The starting design is an 85-residue helical minibinder set against a methyltransferase small domain-containing protein from Bacteroidota.

Target: MGTSGNRKMVFKRFTVFDEKCAMKIGTDGVTLGAWASSSFPANKIADIGSGSGVVALMLAQRFPNSSITAIELEPLAAEQSRENFISSPFSSRLKCVEMSFQEWADIQTNDSVLDLVVSNPPFFHGKPKSPFHARNLARHDDFLNIDDLFNGAKKVLIEGGVFALVWPLEREEDLMRSAEANDFSITKRCEIRPRPDRPAVRFLVEFKKVSSINENSEKTERSVITLETGEGGGRNFTKEYSQLMSDFFLNK

Starting design: MSEEMKEILSKMSDMPRYGSAGSLLVEITLLVEKRKPKTREEYREVLKEYFKEVQDIELDEEKAKEAAELFLRFLKEYYGEVEVE

The two are predicted to dock like this:
């Protein structure tokens, strides 16, 4: 019996079940959960499209004084995340709201209060652009509605607050254009390379909410993280990835 | 989410070495947009290319056929259409 494809992932301090989630735990989500940072101690955090809640749980471990709102539209995924939160040592600081992020952000009528917003967005927040209608620019929003994500993040983040996400490299220009339009300045960019001999196709990125894009002199921190060495037939994580995941993965 | 989409995602959950079923569907869609396959055989070749280059997985013909048919089901379910001969 192999361990690949089981309906749970066991971490050092908690276990995450994802059987009820259509979208199962993947490497990008857990990598984001370990990687995401903020400019200040993160006290109030939101996880957009939380699925099983794995990213929220990882953030609760990393930021012990935080309260974390997981936002998940799908009823069974929201149920799964609540079960995972209740069984964790962090249950008092985690909650799941069964709502779309846009609706949730719109009803936050108070001043911006979050320090950190994270998302490993399922591109299904809107329809992606059809391959059969690739030249139809009027349907660009159908693929991934990143403008809605940035707009919502802007409403809920404090000035200088951080929005961190995973994004396809091929669509980086769209991301950067939307960030600028919503007063977000990129601060960190980390390509995810599966092996030394394979190109990255996705990257981790952090944006800071700013009052003026033109006055931000902060230099973007650029890096690459390579997941596996490429040696042997099984998964052999690089030292850098093992170190990043050291508080989470059960390996030595 | 429809029962069909849930079945598609469930069947794809263990296919990627990297990422998730969702990121896999996005990445294949991006590659399909570039390669513009028109036949089921061409779709199978796109799936083999994707898994080899992105996932470091060599699909045999049976697995490539299964992956391509599942992806075509995704296209029909998500976009309401698929142009394949």

The binder's first helix lies along target A22, M23 and K24, and the following loop reaches target T27 and E228. Its second helix meets target F123 and R202, its third V201, and its fourth the loop from F124 to F132. All structures and binding outcomes here are predictions from modeled complexes, not measurements.

## Candidate 1

Y18→F + G22→W reduces predicted engagement relative to the starting design. F18 still packs against target P194, L227 and E228 but lacks the hydroxyl that hydrogen-bonded to E228. W22 fills space beside target M23 and F124. Either the lost bond or the added bulk could be responsible.

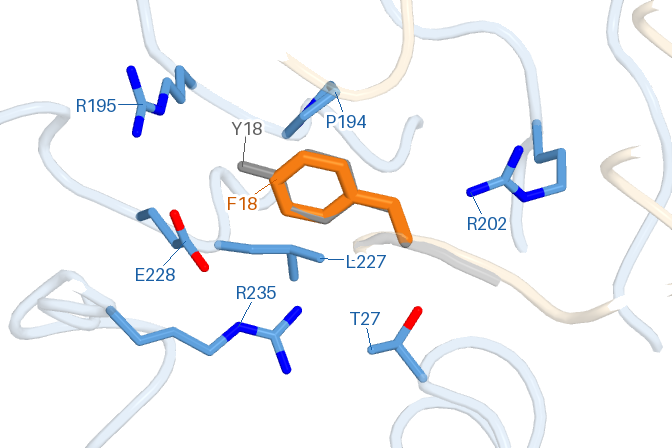
Y18→F near target P194, L227 and E228, with the old side chain gray, the new one orange and target residues blue. In every panel, a dashed line is a polar contact in that particular model; a bond that most other predictions lack is treated as absent in the text.

## Candidate 2

With L9→E + R17→Q + E81→H, engagement likely fades sharply, and no reliable pose emerges. L9 rested against target A22 and M23, a nonpolar patch that may tolerate charge poorly, though the other mutations could contribute.

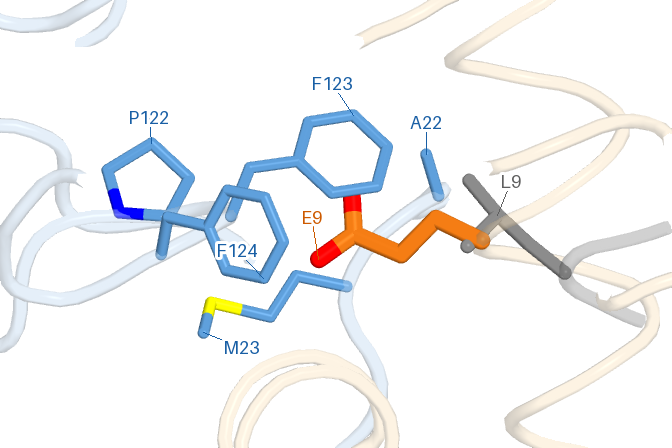
L9→E near target A22, M23 and F123.

## Candidate 3

Introducing S10→G + Y79→D lowers predicted affinity. Y79 covered target P128 through P131 and hydrogen-bonded to the K129 backbone; the smaller D79 meets F132 and H133 instead. G10 gains a backbone bond to target A22, but the pose shifts and binder E33 loses its salt bridge to target R171.

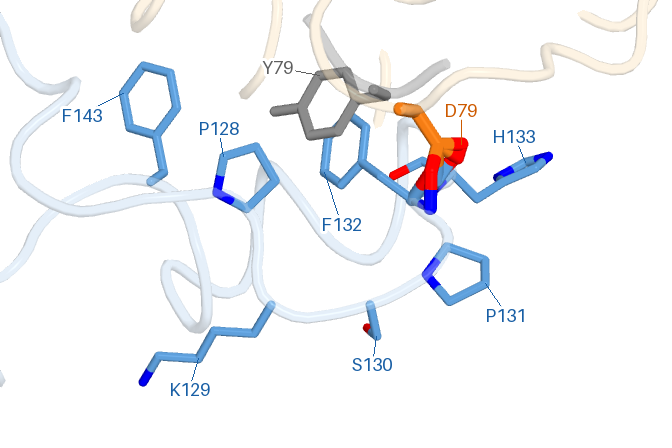
Y79→D beside the target loop from P128 to H133.

## Candidate 4

If V26→Y is made, the binder is predicted to bind better. Valine reached only target F123, whereas tyrosine also packs against P168 and R171. The broad ring apparently outweighs the contacts lost by binder L30, V32 and E33. This becomes the working design.

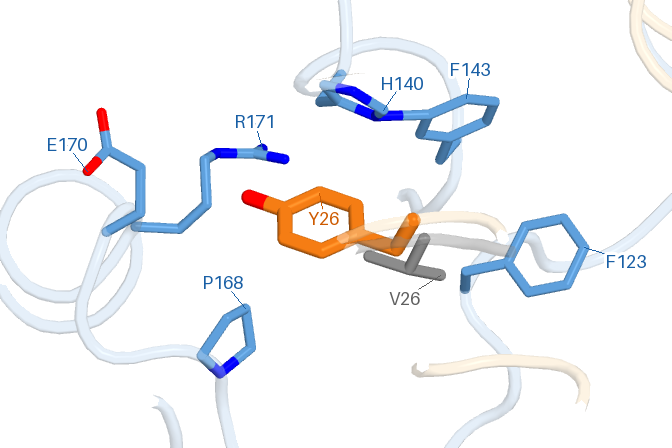
V26→Y among target F123, P168 and R171.

## Candidate 5

The predicted effect of S20→W + Y26→L + K52→G is a large drop in engagement. The placement becomes too uncertain to interpret. Leucine removes the newly added ring, tryptophan may crowd target M23, and glycine can destabilize a helix.

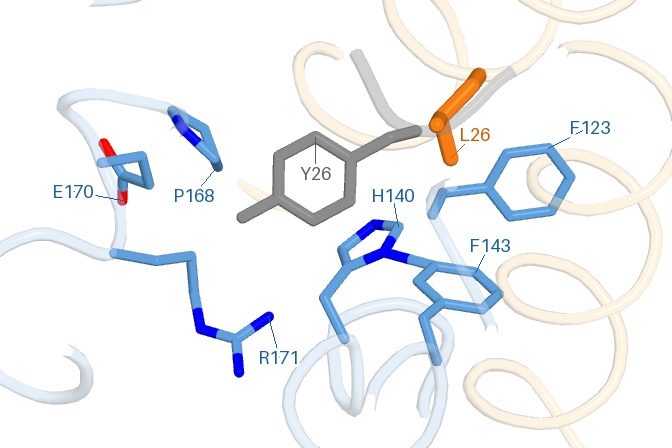
Y26→L near target F123, P168 and R171, overlaid on the working design's pose.

## Candidate 6

The E27→R variant's engagement likely weakens greatly. E27 formed a salt bridge with target R202, whereas arginine pairs with E170 and packs against V201. The new pairing does not seem to compensate, suggesting that this position needs a negative charge facing R202.

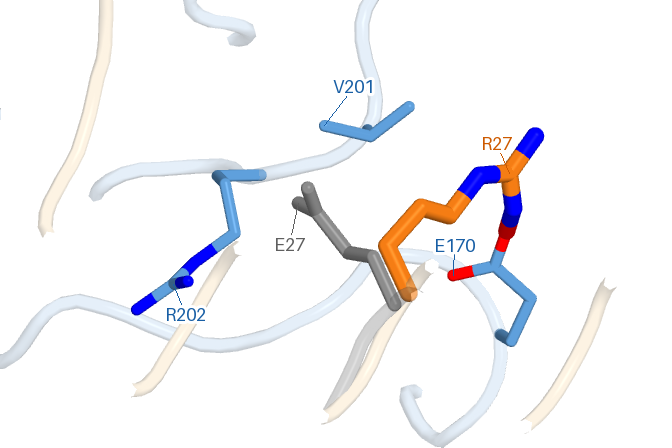
E27→R near target E170, V201 and R202.

## Candidate 7

Introducing M1→N + Y18→Q + D56→E sharply lowers predicted affinity, leaving no dependable pose. Glutamine removes the ring that lay against target P194 and L227, while glutamate lengthens the acid that paired with R195 and R198. Their effects cannot be separated from that of N1.

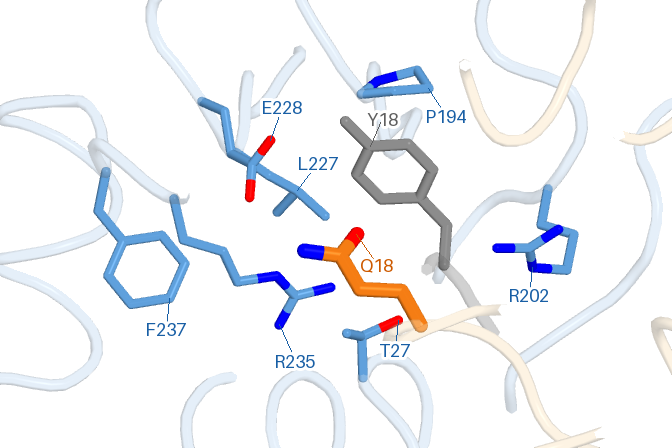
Y18→Q near target P194, L227 and E228, overlaid on the working design's pose.

## Candidate 8

With R17→Q + Y78→I, the binder is expected to bind worse. R17 made a salt bridge to target E228 and a backbone hydrogen bond to R235; neutral Q17 holds no lasting contact, a plausible cost. I78 trades target F124 and P128 for F143.

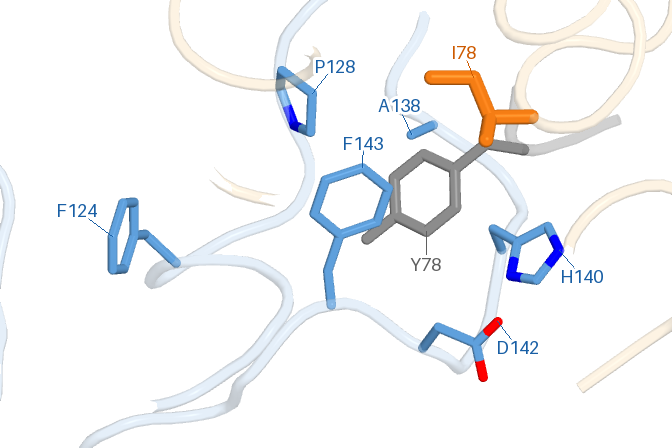
Y78→I near target F124, P128 and F143.

## Candidate 9

S20→A + D56→E + Y79→R greatly reduces predicted engagement, and the binder finds no convincing placement. D56→E also appeared in candidate 7, hinting that the shorter acid suits target R195 and R198, but it is never tested alone. R79 might also be repelled by target R139.

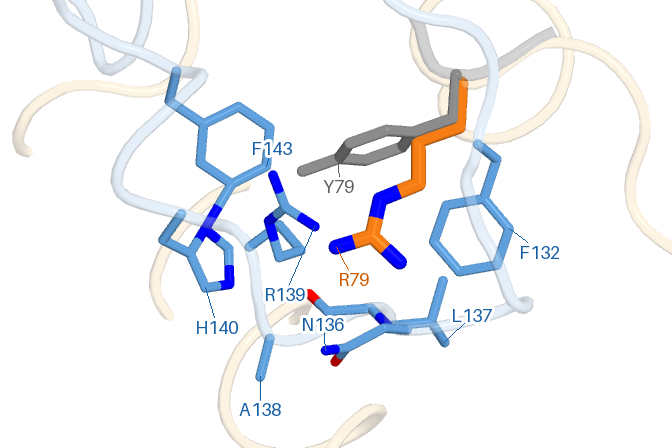
Y79→R near target F132, L137 and R139, overlaid on the working design's pose.

## Candidate 10

The Y78→V + E81→K + E83→Q variant's engagement likely remains steady. V78 leaves target F124 and P128 for F143 and a backbone bond with R139, while K81 and Q83 only graze F132. Tyrosine thus seems dispensable at position 78. The working design is unchanged.

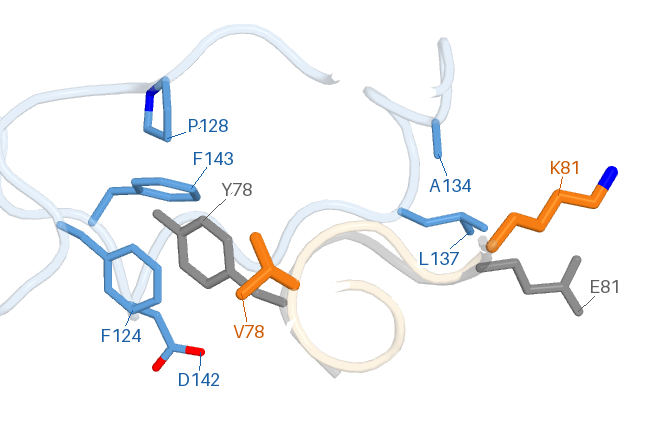
Y78→V + E81→K near target F124, P128 and F143.

## Candidate 11

Introducing S13→Y + E33→M + Y78→T lowers predicted affinity. Y13 keeps target K24 and adds R7, M33 reaches P131, and T78 exchanges F124 and P128 for K127. These contacts offer no clear explanation for the decline.

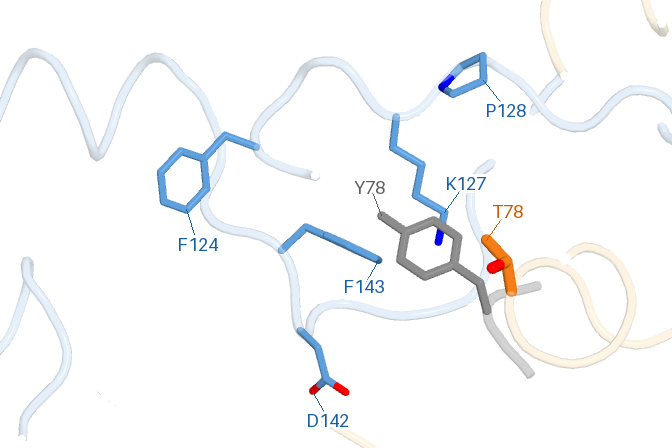
Y78→T near target F124, K127 and P128.

## Candidate 12

If A21→F is made, the binder is predicted to bind far worse, with no trustworthy pose. Alanine only brushed target M23, yet a light contact need not mean spare room. The ring may clash with the target or disturb the binder's own packing.

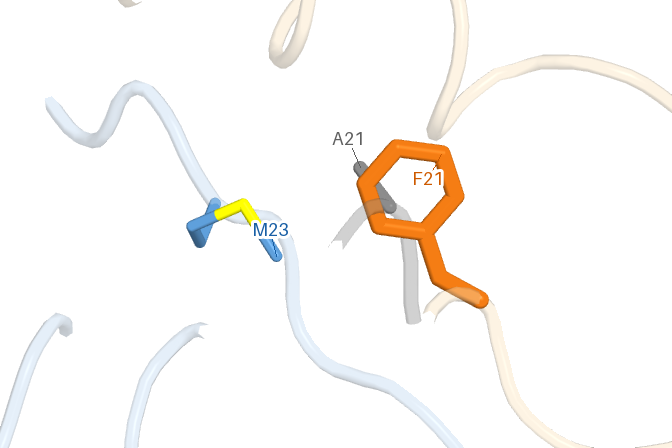
A21→F beside target M23.

## Candidate 13

G22→D + V54→Y + Y78→R improves predicted engagement. Where glycine scarcely touched, D22 packs against target M23 and F124 and hydrogen-bonds to the F123 backbone. Y54 reaches target V201, which valine no longer held. R78 keeps the packing with target F124 and adds a bond to its backbone. Any of these may help, and all enter the working design.

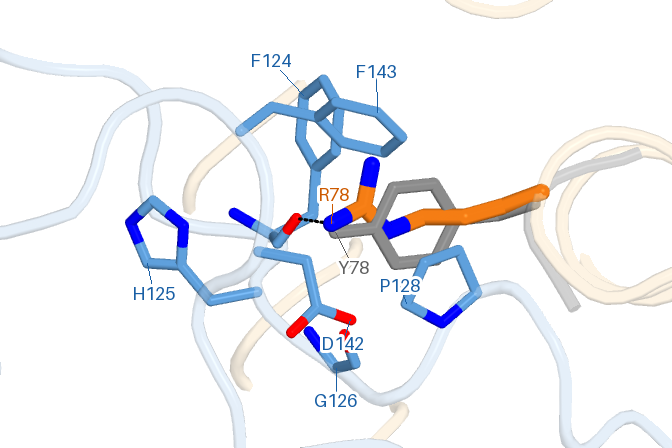
Y78→R beside target F124, H125 and P128.

## Candidate 14

With D14→Y + E27→I, engagement likely falls steeply. The salt bridges from D14 to target R7 and from E27 to target R202 give way to packing against K24 and V201, and the pose shifts. As in candidate 6, the acids' pairing with arginine appears hard to replace.

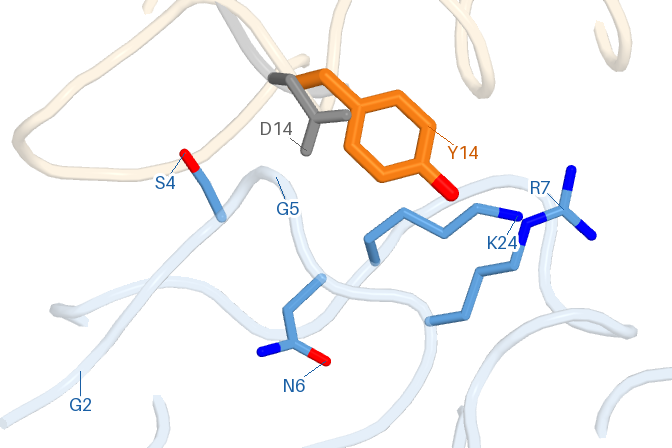
D14→Y near target R7 and K24.

## Candidate 15

Introducing S20→N + E53→D raises predicted affinity. N20 packs against target M23, where serine only skimmed K24 and G26. D53 turns a glancing contact with target R198 into a backbone hydrogen bond, although binder D56 loses its salt bridge there. Binder Y26 also gains target F143. The benefit may come from these small adjustments together, and both mutations are kept.

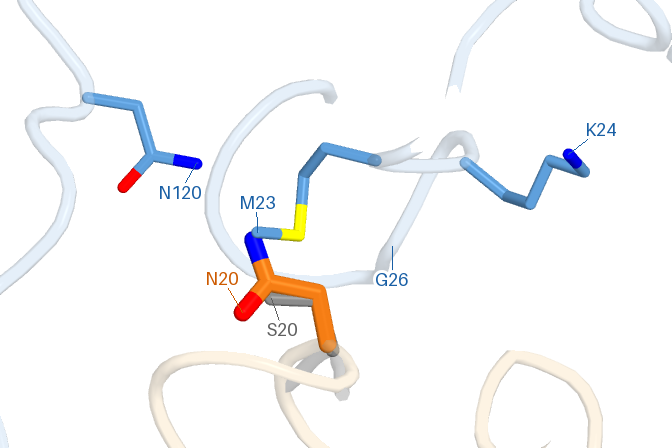
S20→N near target M23, K24 and G26.

## Candidate 16

With E33→N + D53→Y + Y54→F, the binder is expected to bind far worse, and its position becomes uncertain. The mutations remove the charge that by now pairs with target R139, add bulk beside R198 and drop a hydroxyl near V201. No single cause can be assigned.

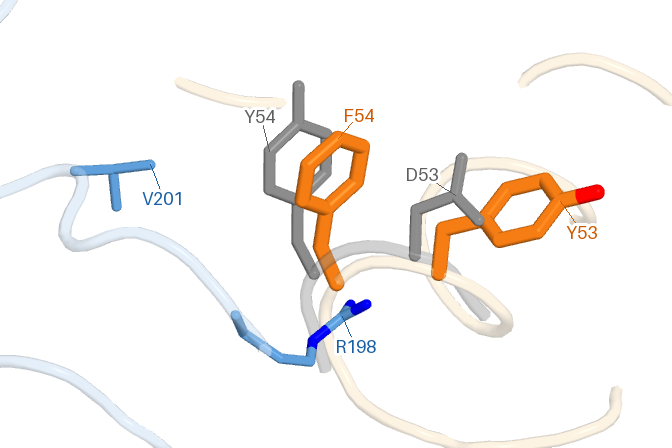
D53→Y + Y54→F near target R198 and V201, overlaid on the working design's pose.

## The final design

The best design is candidate 15, carrying S20→N + G22→D + V26→Y + E53→D + V54→Y + Y78→R. It is predicted to bind far better than the start, with a confidently modeled interface.

Final design: MSEEMKEILSKMSDMPRYGNADSLLYEITLLVEKRKPKTREEYREVLKEYFKDYQDIELDEEKAKEAAELFLRFLKERYGEVEVE

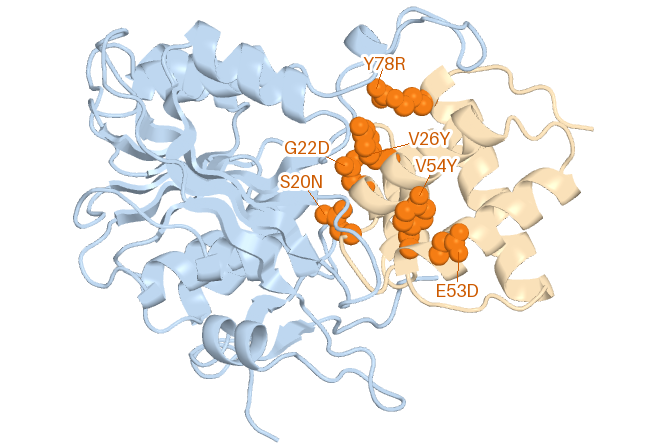
The final complex, with the target pale blue, the binder pale orange and side chains that differ from the start as orange spheres.

The predictions favor aromatic packing surrounded by matched charges. The clearest evidence, from single mutations, supports tyrosine at binder position 26, against target F123, P168 and R171, an acid at 27 facing target R202, and a small residue at 21.

Combined mutations give more tentative support to binder L9 on target A22 and M23, and to binder R17 and Y18 at target E228. They also favor binder acids at 14, 33 and 56, opposite target R7, R139 and R195. Compact polar residues suit binder positions 20, 22 and 53, with tyrosine at 54 against target V201. Binder R78 and Y79 finish against target P128, both bonding to D142.

The changes the predictions disfavor are reversing or removing the acids that face target arginines, placing large rings at binder positions 20 to 22, and giving up the tyrosines at 18, 26 and 79.